Engineer: The target is an Fe/B12 periplasmic-binding domain-containing protein from Streptomycetaceae, possibly just one domain of it: MGYDVYITRRENWWDQEGGYISTAEWEAAVEADPDLVMVPIPEGWQGSTEPVAETVPGKAAESRSEPLWWRAGRIAAKNPSDAMVTTMCQVAKVLDARVQGDDGEYYEDGVLIDDGTGSLK

The starting nanobody, numbered sequentially along its chain, is: QVQLQESGGGLVQSGGSLRLSCAASRNIFIFKVMGWYRQAPGNQRELVASIFGSGRTKYVDSVKGRFTISRDIAENTVYLQMNSLNPEDTAVYYCKGVDDSDDGINDYWGKGTQVTVSS

The two are predicted to dock like this:
């Protein structure tokens, strides 16, 4: 199991209640970011139509595209690069949200914040 | 589907200790986060401690140094060791598991176990 990172308005990424990021807000934030683009949904696709974005090819510090998935009002990245975490922090500011990793730690400006109160109640 | 069952609750005097267990019906590696929550009468359910897939643990400030969350992967069980209990720890304690599957992020809750700390 890898390490994932989330953009969320909720206190913790695993919370089911709290702030919700709409697909419209997500799509607008992606369009405003020069390093990201929405992935087109193929014609005839019968799976999920939840929005997916990816890094624009050749712009990331690594040469490969990295996807971002919207799911249930939050955004997730699987095993993101340092560059993607930085991008996620920039997008989170636009969305009035925070960036949190799998282990509940927070990031700001691409940097892990030691022991921020991720607000375990 | 996964079933979680808590055990180990009971009545204990202030200053005492209890160990809660949360047995899962399937391998607990499917969970990205497992944790203990508690709910006192008239209050909202609150997070107490979490254990992540990495094995890292986190606690709310009110239980740090007194409570320890741990797991036994071979037994598919998560524990909460509660030491130096006080009456404010009185609550129903719930185990929660969180997975990230093709259908999204899912919560699994146990039915709860009562902990009562007498003064």
């Amino acid at each position: 199991m890898g390490y994932d990172v989330y953009i969320t308005r909720r206190e913790n990424w695993w919370d089911q209640e709290g702030g919700y990021i709409s697909t419209a807000e997500w799509e607008a934030a992606v369009e405003a970011d020069p390093d990201l683009v929405m992935v087109p949904i193929p014609e005839g696709w019968q799976g999920s139509t939840e929005p997916v974005a990816e890094t624009v090819p050749g712009k990331a510090a690594e040469s490969r595209s990295e996807p971002l998935w919207w799911r249930a009002g939050r955004i997730a990245a699987k095993n993101p690069s340092d560059a993607m975490v930085t991008t996620m922090c920039q997008v989170a500011k636009v969305l009035d949200a925070r960036v949190q990793g799998d282990d509940g730690e927070y990031y700001e400006d691409g940097v892990l914040i030691d022991d921020g109160t991720g607000s375990l109640k | 589907q996964v079933q979680l069952q808590e055990s180990g609750g009971g009545l204990v005097q202030s200053g005492g200790s209890l160990r809660l267990s949360c047995a899962a019906s399937r391998n607990i590696f499917i969970f990205k986060v497992m944790g203990w929550y508690r709910q006192a009468p008239g209050n909202q359910r609150e997070l107490v401690a979490s254990i992540f897939g990495s094995g890292r643990t986190k606690y709310v400030d009110s239980v740090k140094g007194r409570f320890t969350i741990s797991r036994d992967i071979a037994e598919n069980t998560v524990y909460l060791q509660m030491n130096s209990l006080n009456p404010e720890d009185t609550a129903v304690y719930y185990c929660k598991g969180v997975d990230d599957s093709d259908d999204g992020i899912n919560d699994y809750w146990g039915k709860g176990t009562q902990v009562t700390v007498s003064s």

Analyst: All the structures and binding outcomes here are computed, and none is measured.

Engineer: The first round is N106A, in the binder's CDR3, where Asn106 only grazes the target's Gln16. What happens?

Analyst: It ranks about level with the starting design, which remains our template, the best so far. Alanine grazes Gln16 too, so the amide probably contributes little.

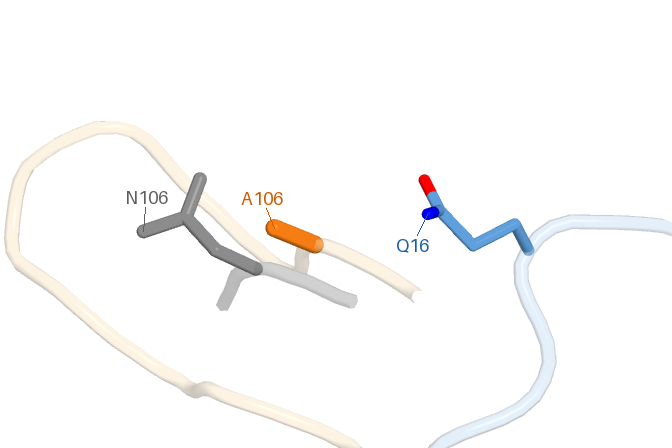
N106A beside target Gln16, with the old side chain gray, the new one orange and target residues blue. The close-ups each come from a single predicted structure, whose polar contacts are dashed; the text follows the consensus of the predictions, so the two can differ.

Engineer: Next come V33A, R56N and D100L together. Val33 in CDR1 rests on the target's Trp13 and Trp14, Arg56 in CDR2 forms salt bridges with its Asp103 and Glu105, and Asp100 in CDR3 sits near its like-charged Asp4.

Analyst: The combination ranks far worse, with no reliable binding geometry. Lost packing or lost charge pairing could be responsible, but the replacements can't be judged separately.

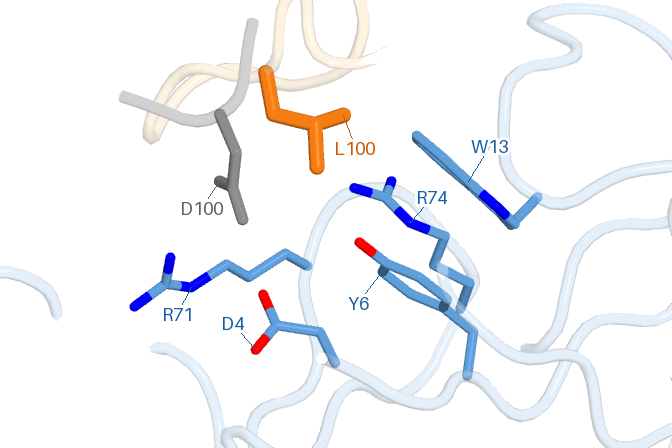
D100L with target Asp4, Tyr6, Trp13, Arg71 and Arg74.

Engineer: What about V33I alone, enlarging the valine that lies against those tryptophans?

Analyst: That is expected to reduce affinity. Isoleucine reaches both rings, but the binder's Tyr37 and Val98 lose contact with target Trp14. Its branched shape may unsettle the neighboring packing.

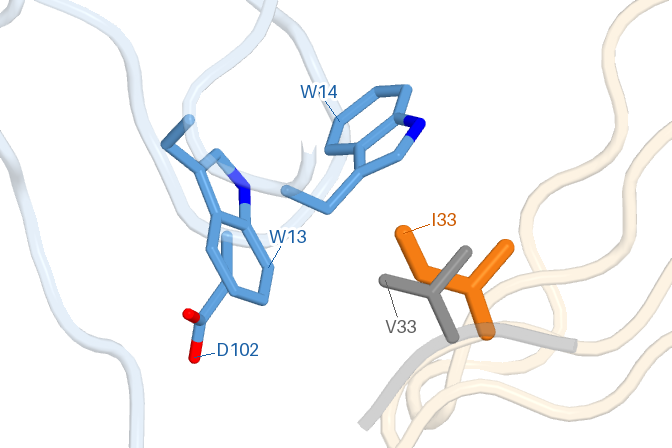
V33I with target Trp13 and Trp14.

Engineer: In CDR2, Lys58 hydrogen-bonds to the backbone of target Gly104 and leans on Leu120. How does K58H fare?

Analyst: It ranks worse. Histidine lies against the target's Gly116, Ser119 and Leu120, without the backbone bond. Lysine's reach, flexibility or charge may suit this spot better.

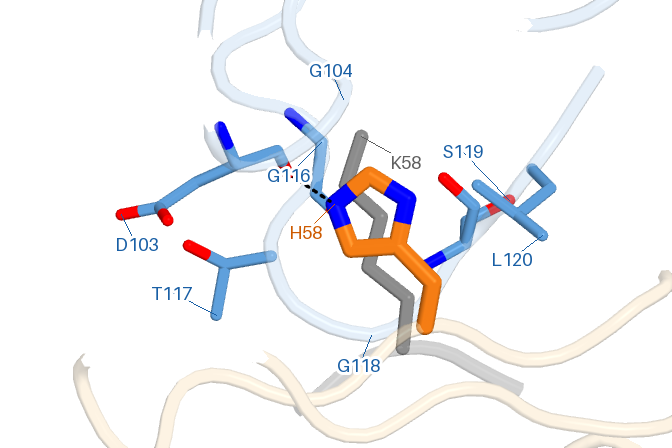
K58H with target Gly104, Gly116, Ser119 and Leu120.

Engineer: Phe52, also in CDR2, covers the target's Trp14, Asp103 and Gly104. What does F52L do?

Analyst: Predicted affinity falls. Leucine keeps Trp14 and Asp103 but misses Gly104, and among other shifts, the binder's Arg56 loses its salt bridge to target Glu105. A flat phenyl ring probably fits this surface more closely.

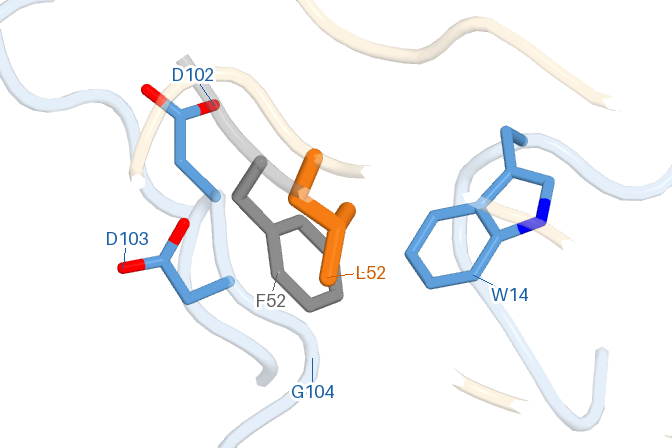
F52L with target Trp14, Asp103 and Gly104.

Engineer: Ile105 in CDR3 touches the target's Trp13 and Arg74, and its backbone hydrogen-bonds to Gln16. And with I105F?

Analyst: The design ranks better and becomes the template. Phenylalanine keeps the backbone bond and spreads across the target's Trp14, Asp15, Gln16, Ala72 and Arg74, while the binder's Asp100 pairs with Arg74. The broader ring likely fills this patch more fully. The Lys58 bond to target Gly104 disappears, so that bond seems dispensable.

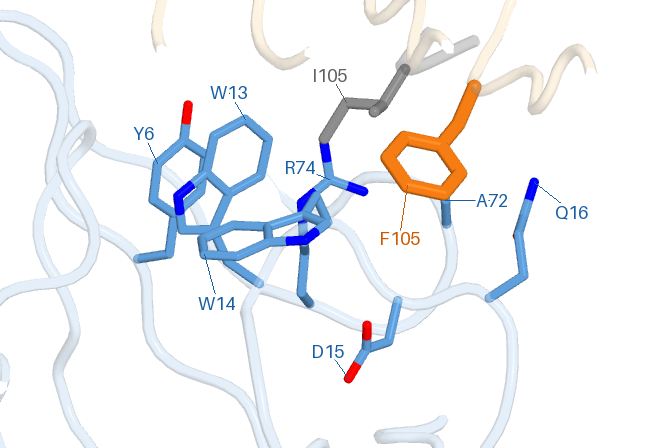
I105F with target Trp13, Trp14, Asp15, Gln16, Ala72 and Arg74.

Engineer: The next round pairs V33F with D107S. Val33 lies on the target's tryptophans, and Asp107 in CDR3 on its Gln16.

Analyst: Together they are expected to enhance affinity, and both enter the template. Each new residue keeps its predecessor's partners, while the binder's Leu47 gains target Trp14 and its Phe29 gains Met1. An aromatic ring plausibly suits the tryptophans, though removing a negative charge near an acidic target could also help.

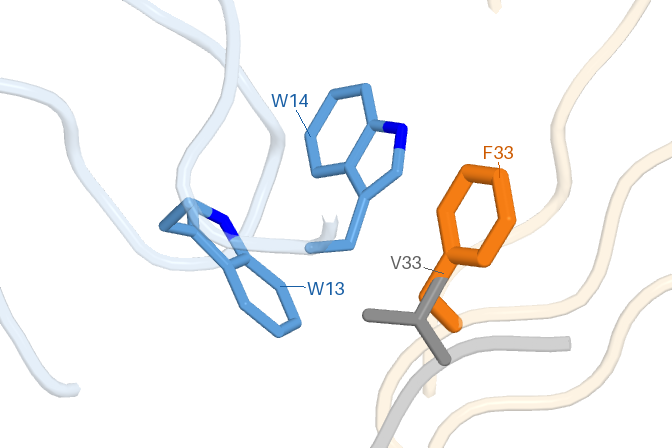
V33F with target Trp13 and Trp14.

Engineer: Now F29D with S50Q. Phe29 in CDR1 rests on target Met1, and Ser50 in CDR2 just brushes Leu120.

Analyst: This pair ranks far worse, and the prediction finds no convincing placement. Aspartate may spoil a hydrophobic contact, or glutamine may need more room than serine leaves.

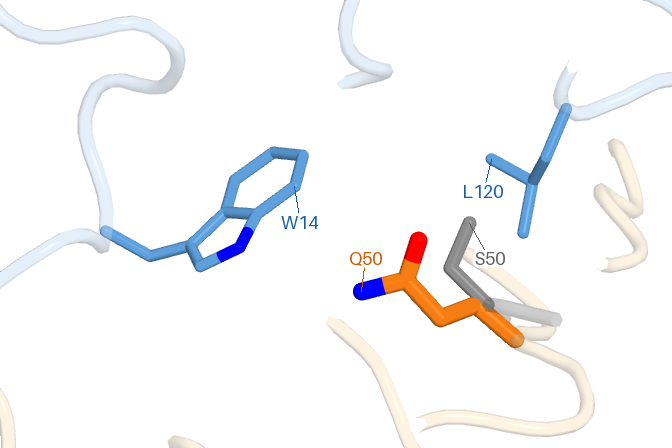
S50Q with target Trp14 and Leu120.

Engineer: The binder's own Gly104, in CDR3, makes only glancing contact with the target's Arg71 and Arg74. What comes of G104D?

Analyst: The ranking is essentially unchanged, and glycine stays. Aspartate touches target Ala72 and forms a salt bridge with Arg74. The cost of shedding water or restricting the loop may cancel that gain.

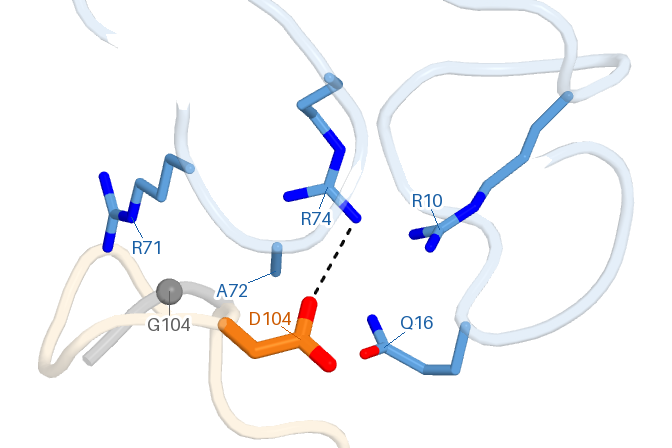
G104D with target Arg71, Ala72 and Arg74.

Engineer: Consider K32L, F33K and S107D. Lys32 in CDR1 pairs with the target's Asp4 and Asp102 and lies on Trp13. Phe33 meets both tryptophans, and Ser107 touches target Gln16.

Analyst: Expected affinity drops sharply, and no dependable complex emerges. Earlier templates tolerated Asp107, so I suspect the CDR1 replacements, which remove a well-paired charge and put a new one against aromatic rings.

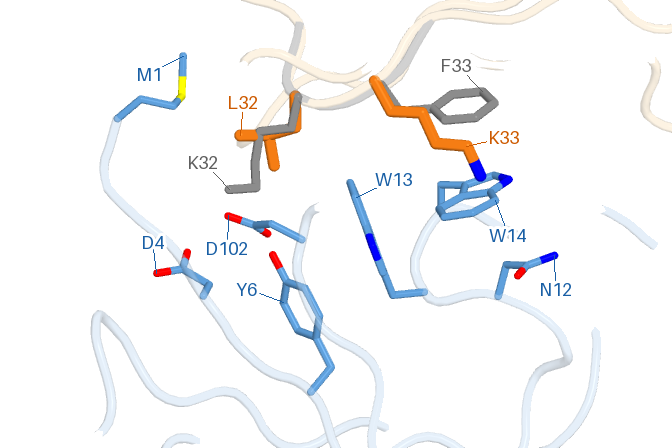
K32L and F33K laid onto the template's pose, with target Asp4, Trp13, Trp14 and Asp102.

Engineer: Ser54 in CDR2 hydrogen-bonds to target Asp103. Where does S54R land?

Analyst: About where the template does, so it isn't kept. Arginine forms a salt bridge with Asp103 and reaches the target's Met1 and Tyr3, while the binder's Asp102 loses a backbone bond to target Arg71. A small hydrogen-bond donor seems sufficient here.

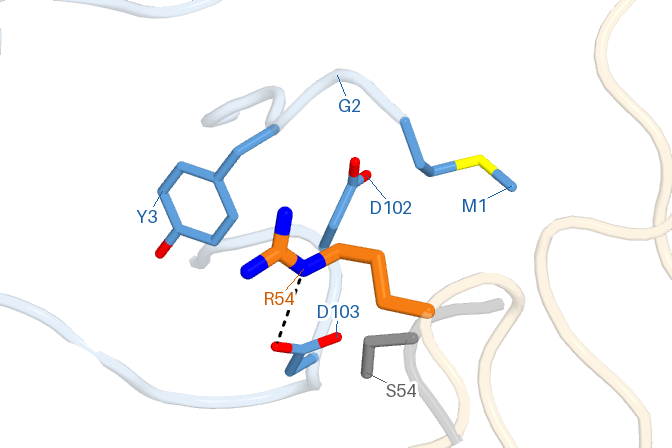
S54R with target Met1, Tyr3 and Asp103.

Engineer: How about F33Y and S50I? Phe33 sits on the target's Trp13 and Trp14, and Ser50 skims its Leu120.

Analyst: They rank far worse, without a trustworthy pose. Both variants that enlarge Ser50 have now fared this way, which suggests tight space. Neither isolates it, though, and tyrosine's hydroxyl could also be poorly accommodated.

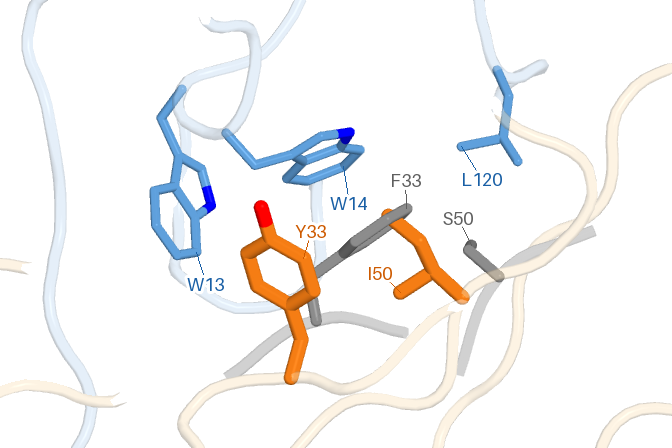
F33Y and S50I with target Trp13, Trp14 and Leu120.

Engineer: Then F33I with Y59D, changing that same ring on the tryptophans and a CDR2 tyrosine that lightly touches the target's Thr117 and Leu120.

Analyst: A large reduction in affinity is expected, and the binder's placement is uncertain. Ile33 was unfavorable before but still gave a defined complex, so Asp59 may add to the damage, perhaps by weakening the nanobody's own packing.

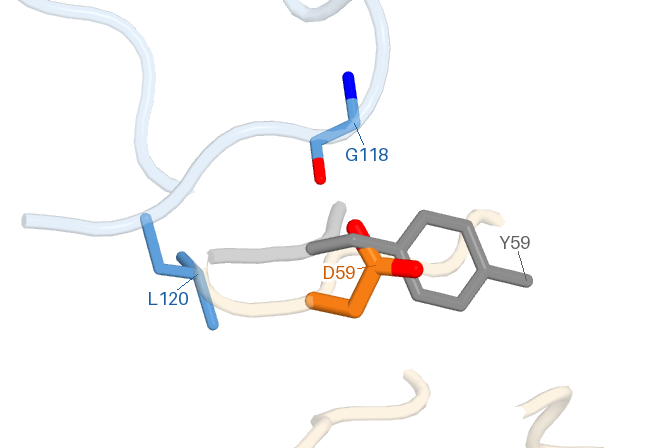
Y59D with target Gly118 and Leu120.

Engineer: In this template, Arg56 lies on target Asp103 and forms a salt bridge with Asp114. What is the result of R56S?

Analyst: No appreciable change in rank, and arginine stays. Serine still touches Asp103 but gives up the salt bridge. Arginine's charged partners vary between designs, which suggests a loose, optional interaction.

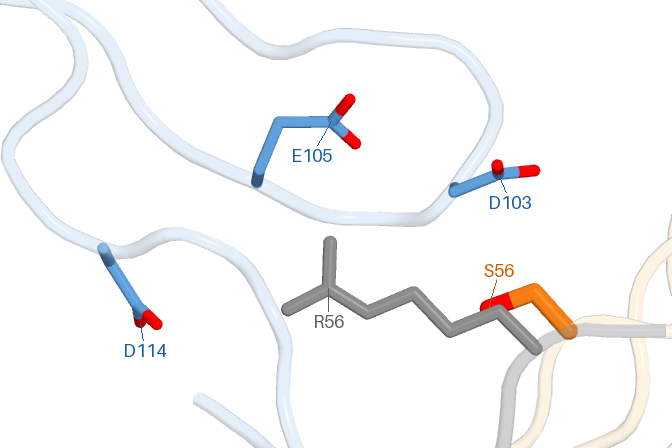
R56S with target Asp103, Glu105 and Asp114.

Engineer: S54R returns, this time with F105Y. Ser54 bonds to target Asp103, and Phe105 now contacts the target's Tyr6, Trp13 and Arg74.

Analyst: The pair roughly ties with the template and isn't adopted. Arg54 repeats its earlier contacts. Tyr105 lies against the target's Tyr6, Arg71 and Arg74, with a backbone bond to Gln16. Since S54R alone was neutral, the added hydroxyl appears to offer little.

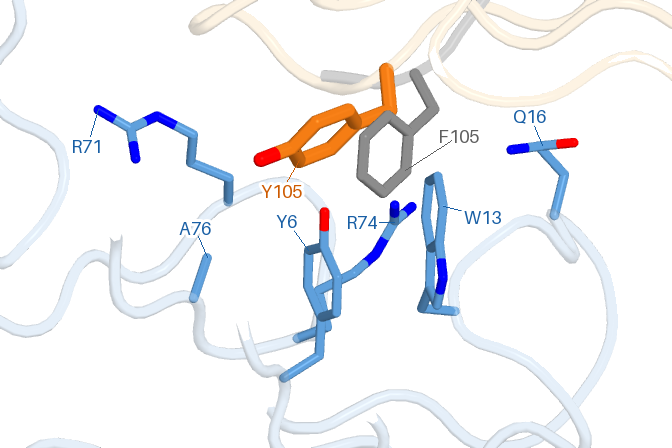
F105Y with target Tyr6, Gln16, Arg71 and Arg74.

Engineer: What does F52W give, in place of the ring covering the target's Trp14, Asp103 and Gly104?

Analyst: It ranks far worse, and the binder no longer settles into a credible position. The indole is probably too bulky. With leucine also unfavorable, this site seems to need phenylalanine's particular size and shape.

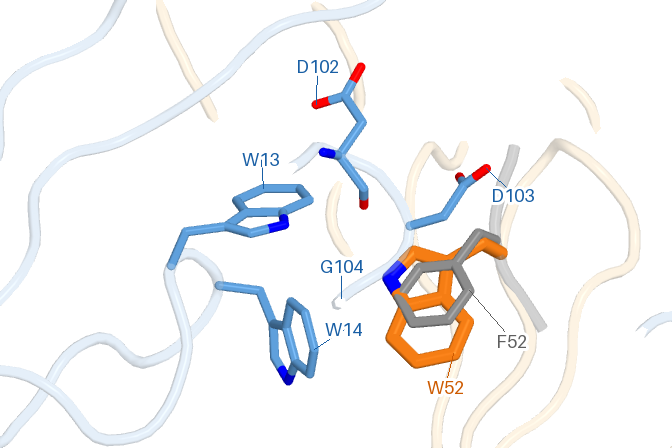
F52W with target Trp14, Asp103 and Gly104.

Engineer: Take G53R, V98A and D100L. Gly53 in CDR2 has no consistent target contact. In CDR3, Val98 touches target Trp14, and Asp100 is close to target Asp4.

Analyst: This set is expected to enhance affinity, and all of it joins the template. Leu100 nestles against the target's Tyr6 and Trp13, Ala98 still touches Trp14, and Arg53 finds no lasting partner. The binder's Tyr37 regains its hydrogen bond to Trp14, and its Asp102 pairs with target Arg71.

Trading charge repulsion for hydrophobic packing is a plausible reason, but no replacement can be credited alone. D100L also appeared in the second round's much poorer variant, so context matters.

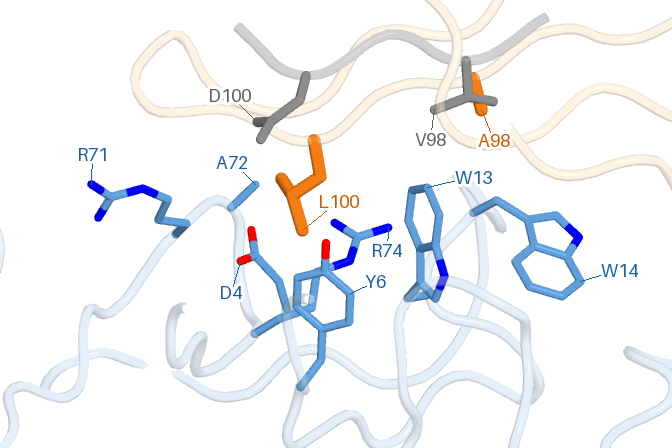
D100L and V98A with target Asp4, Tyr6, Trp13 and Trp14.

Engineer: Now F52G and A98L. Both old residues contact target Trp14, and Phe52 also covers the target's Asp103 and Gly104.

Analyst: The variant ranks far below the template, with no well-supported pose. Removing the ring likely leaves a gap, consistent with the sensitivity of position 52, and leucine at 98 may crowd Trp14 as well.

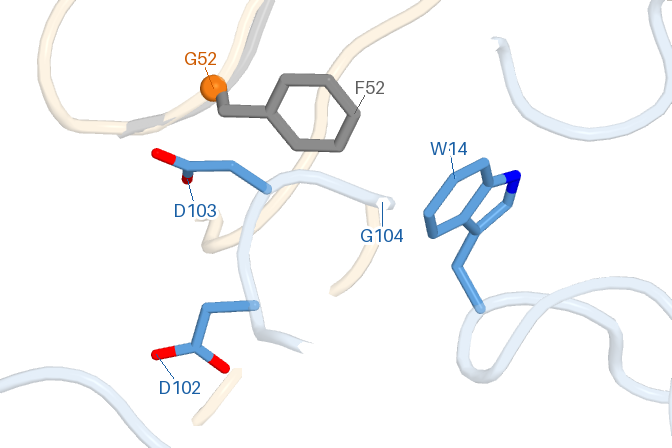
F52G laid onto the template's pose, with target Trp14, Asp103 and Gly104.

Engineer: What about K58T, L100I and F105Y? Lys58 now touches target Gly116, Leu100 meets Tyr6 and Trp13, and Phe105 spans Trp14, Asp15, Gln16 and Arg74.

Analyst: They rank worse, so the template stands. Thr58 has no steady hold on the target. Ile100 keeps leucine's partners and adds Arg71 and Arg74, while Tyr105 hydrogen-bonds to the Trp14 backbone but leaves Asp15. Losing Lys58 was unfavorable before and may matter again, though its share is unknown.

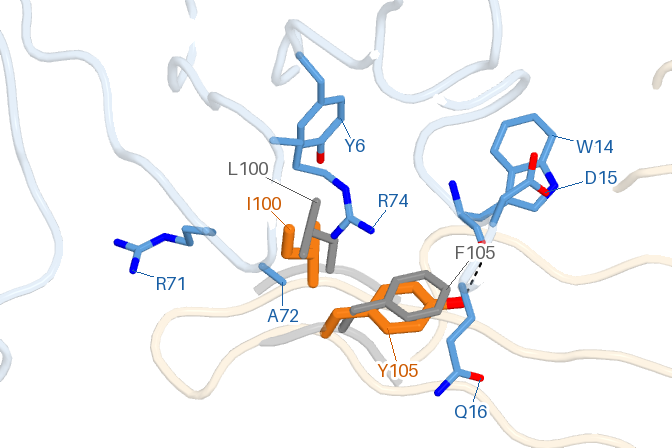
F105Y and L100I with target Tyr6, Trp14, Gln16, Arg71 and Arg74.

Engineer: Which design comes out best overall?

Analyst: The one carrying V33F, G53R, V98A, D100L, I105F and D107S. It ranks far better than the start and has a confidently predicted interface: QVQLQESGGGLVQSGGSLRLSCAASRNIFIFKFMGWYRQAPGNQRELVASIFRSGRTKYVDSVKGRFTISRDIAENTVYLQMNSLNPEDTAVYYCKGADLSDDGFNSYWGKGTQVTVSS

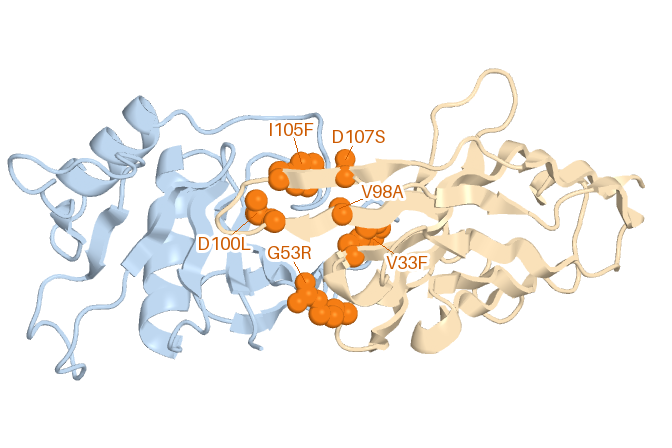
The whole final complex, with the target pale blue, the binder pale orange and side chains that differ from the start as orange spheres.

Engineer: So what does this target want from a binder?

Analyst: The predictions favor close hydrophobic packing around the target's Trp13 and Trp14. On the binder, phenylalanine at 52 and at 105 has the clearest support, from single replacements. Phe33, a small Ala98 and Leu100 complete that surface, although each arrived with other changes. Framework residues contribute too, with Leu47 resting on Trp14 and Tyr37 hydrogen-bonding to it.

Around that core, the modelled complex pairs the binder's Lys32 with target Asp4 and Asp102, and the binder's Asp102 with target Arg71. Lysine is preferred at binder position 58. Positions 54, 56, 104 and 106 tolerate the replacements tried, and new salt bridges at 54 and 104 bring no predicted gain.

The predictions argue against leucine or tryptophan at 52, isoleucine at 33 and histidine at 58. More tentatively, since the evidence comes from combinations, they favor keeping Ser50 small, retaining Lys32, and avoiding charged side chains at 29, 33 and 59.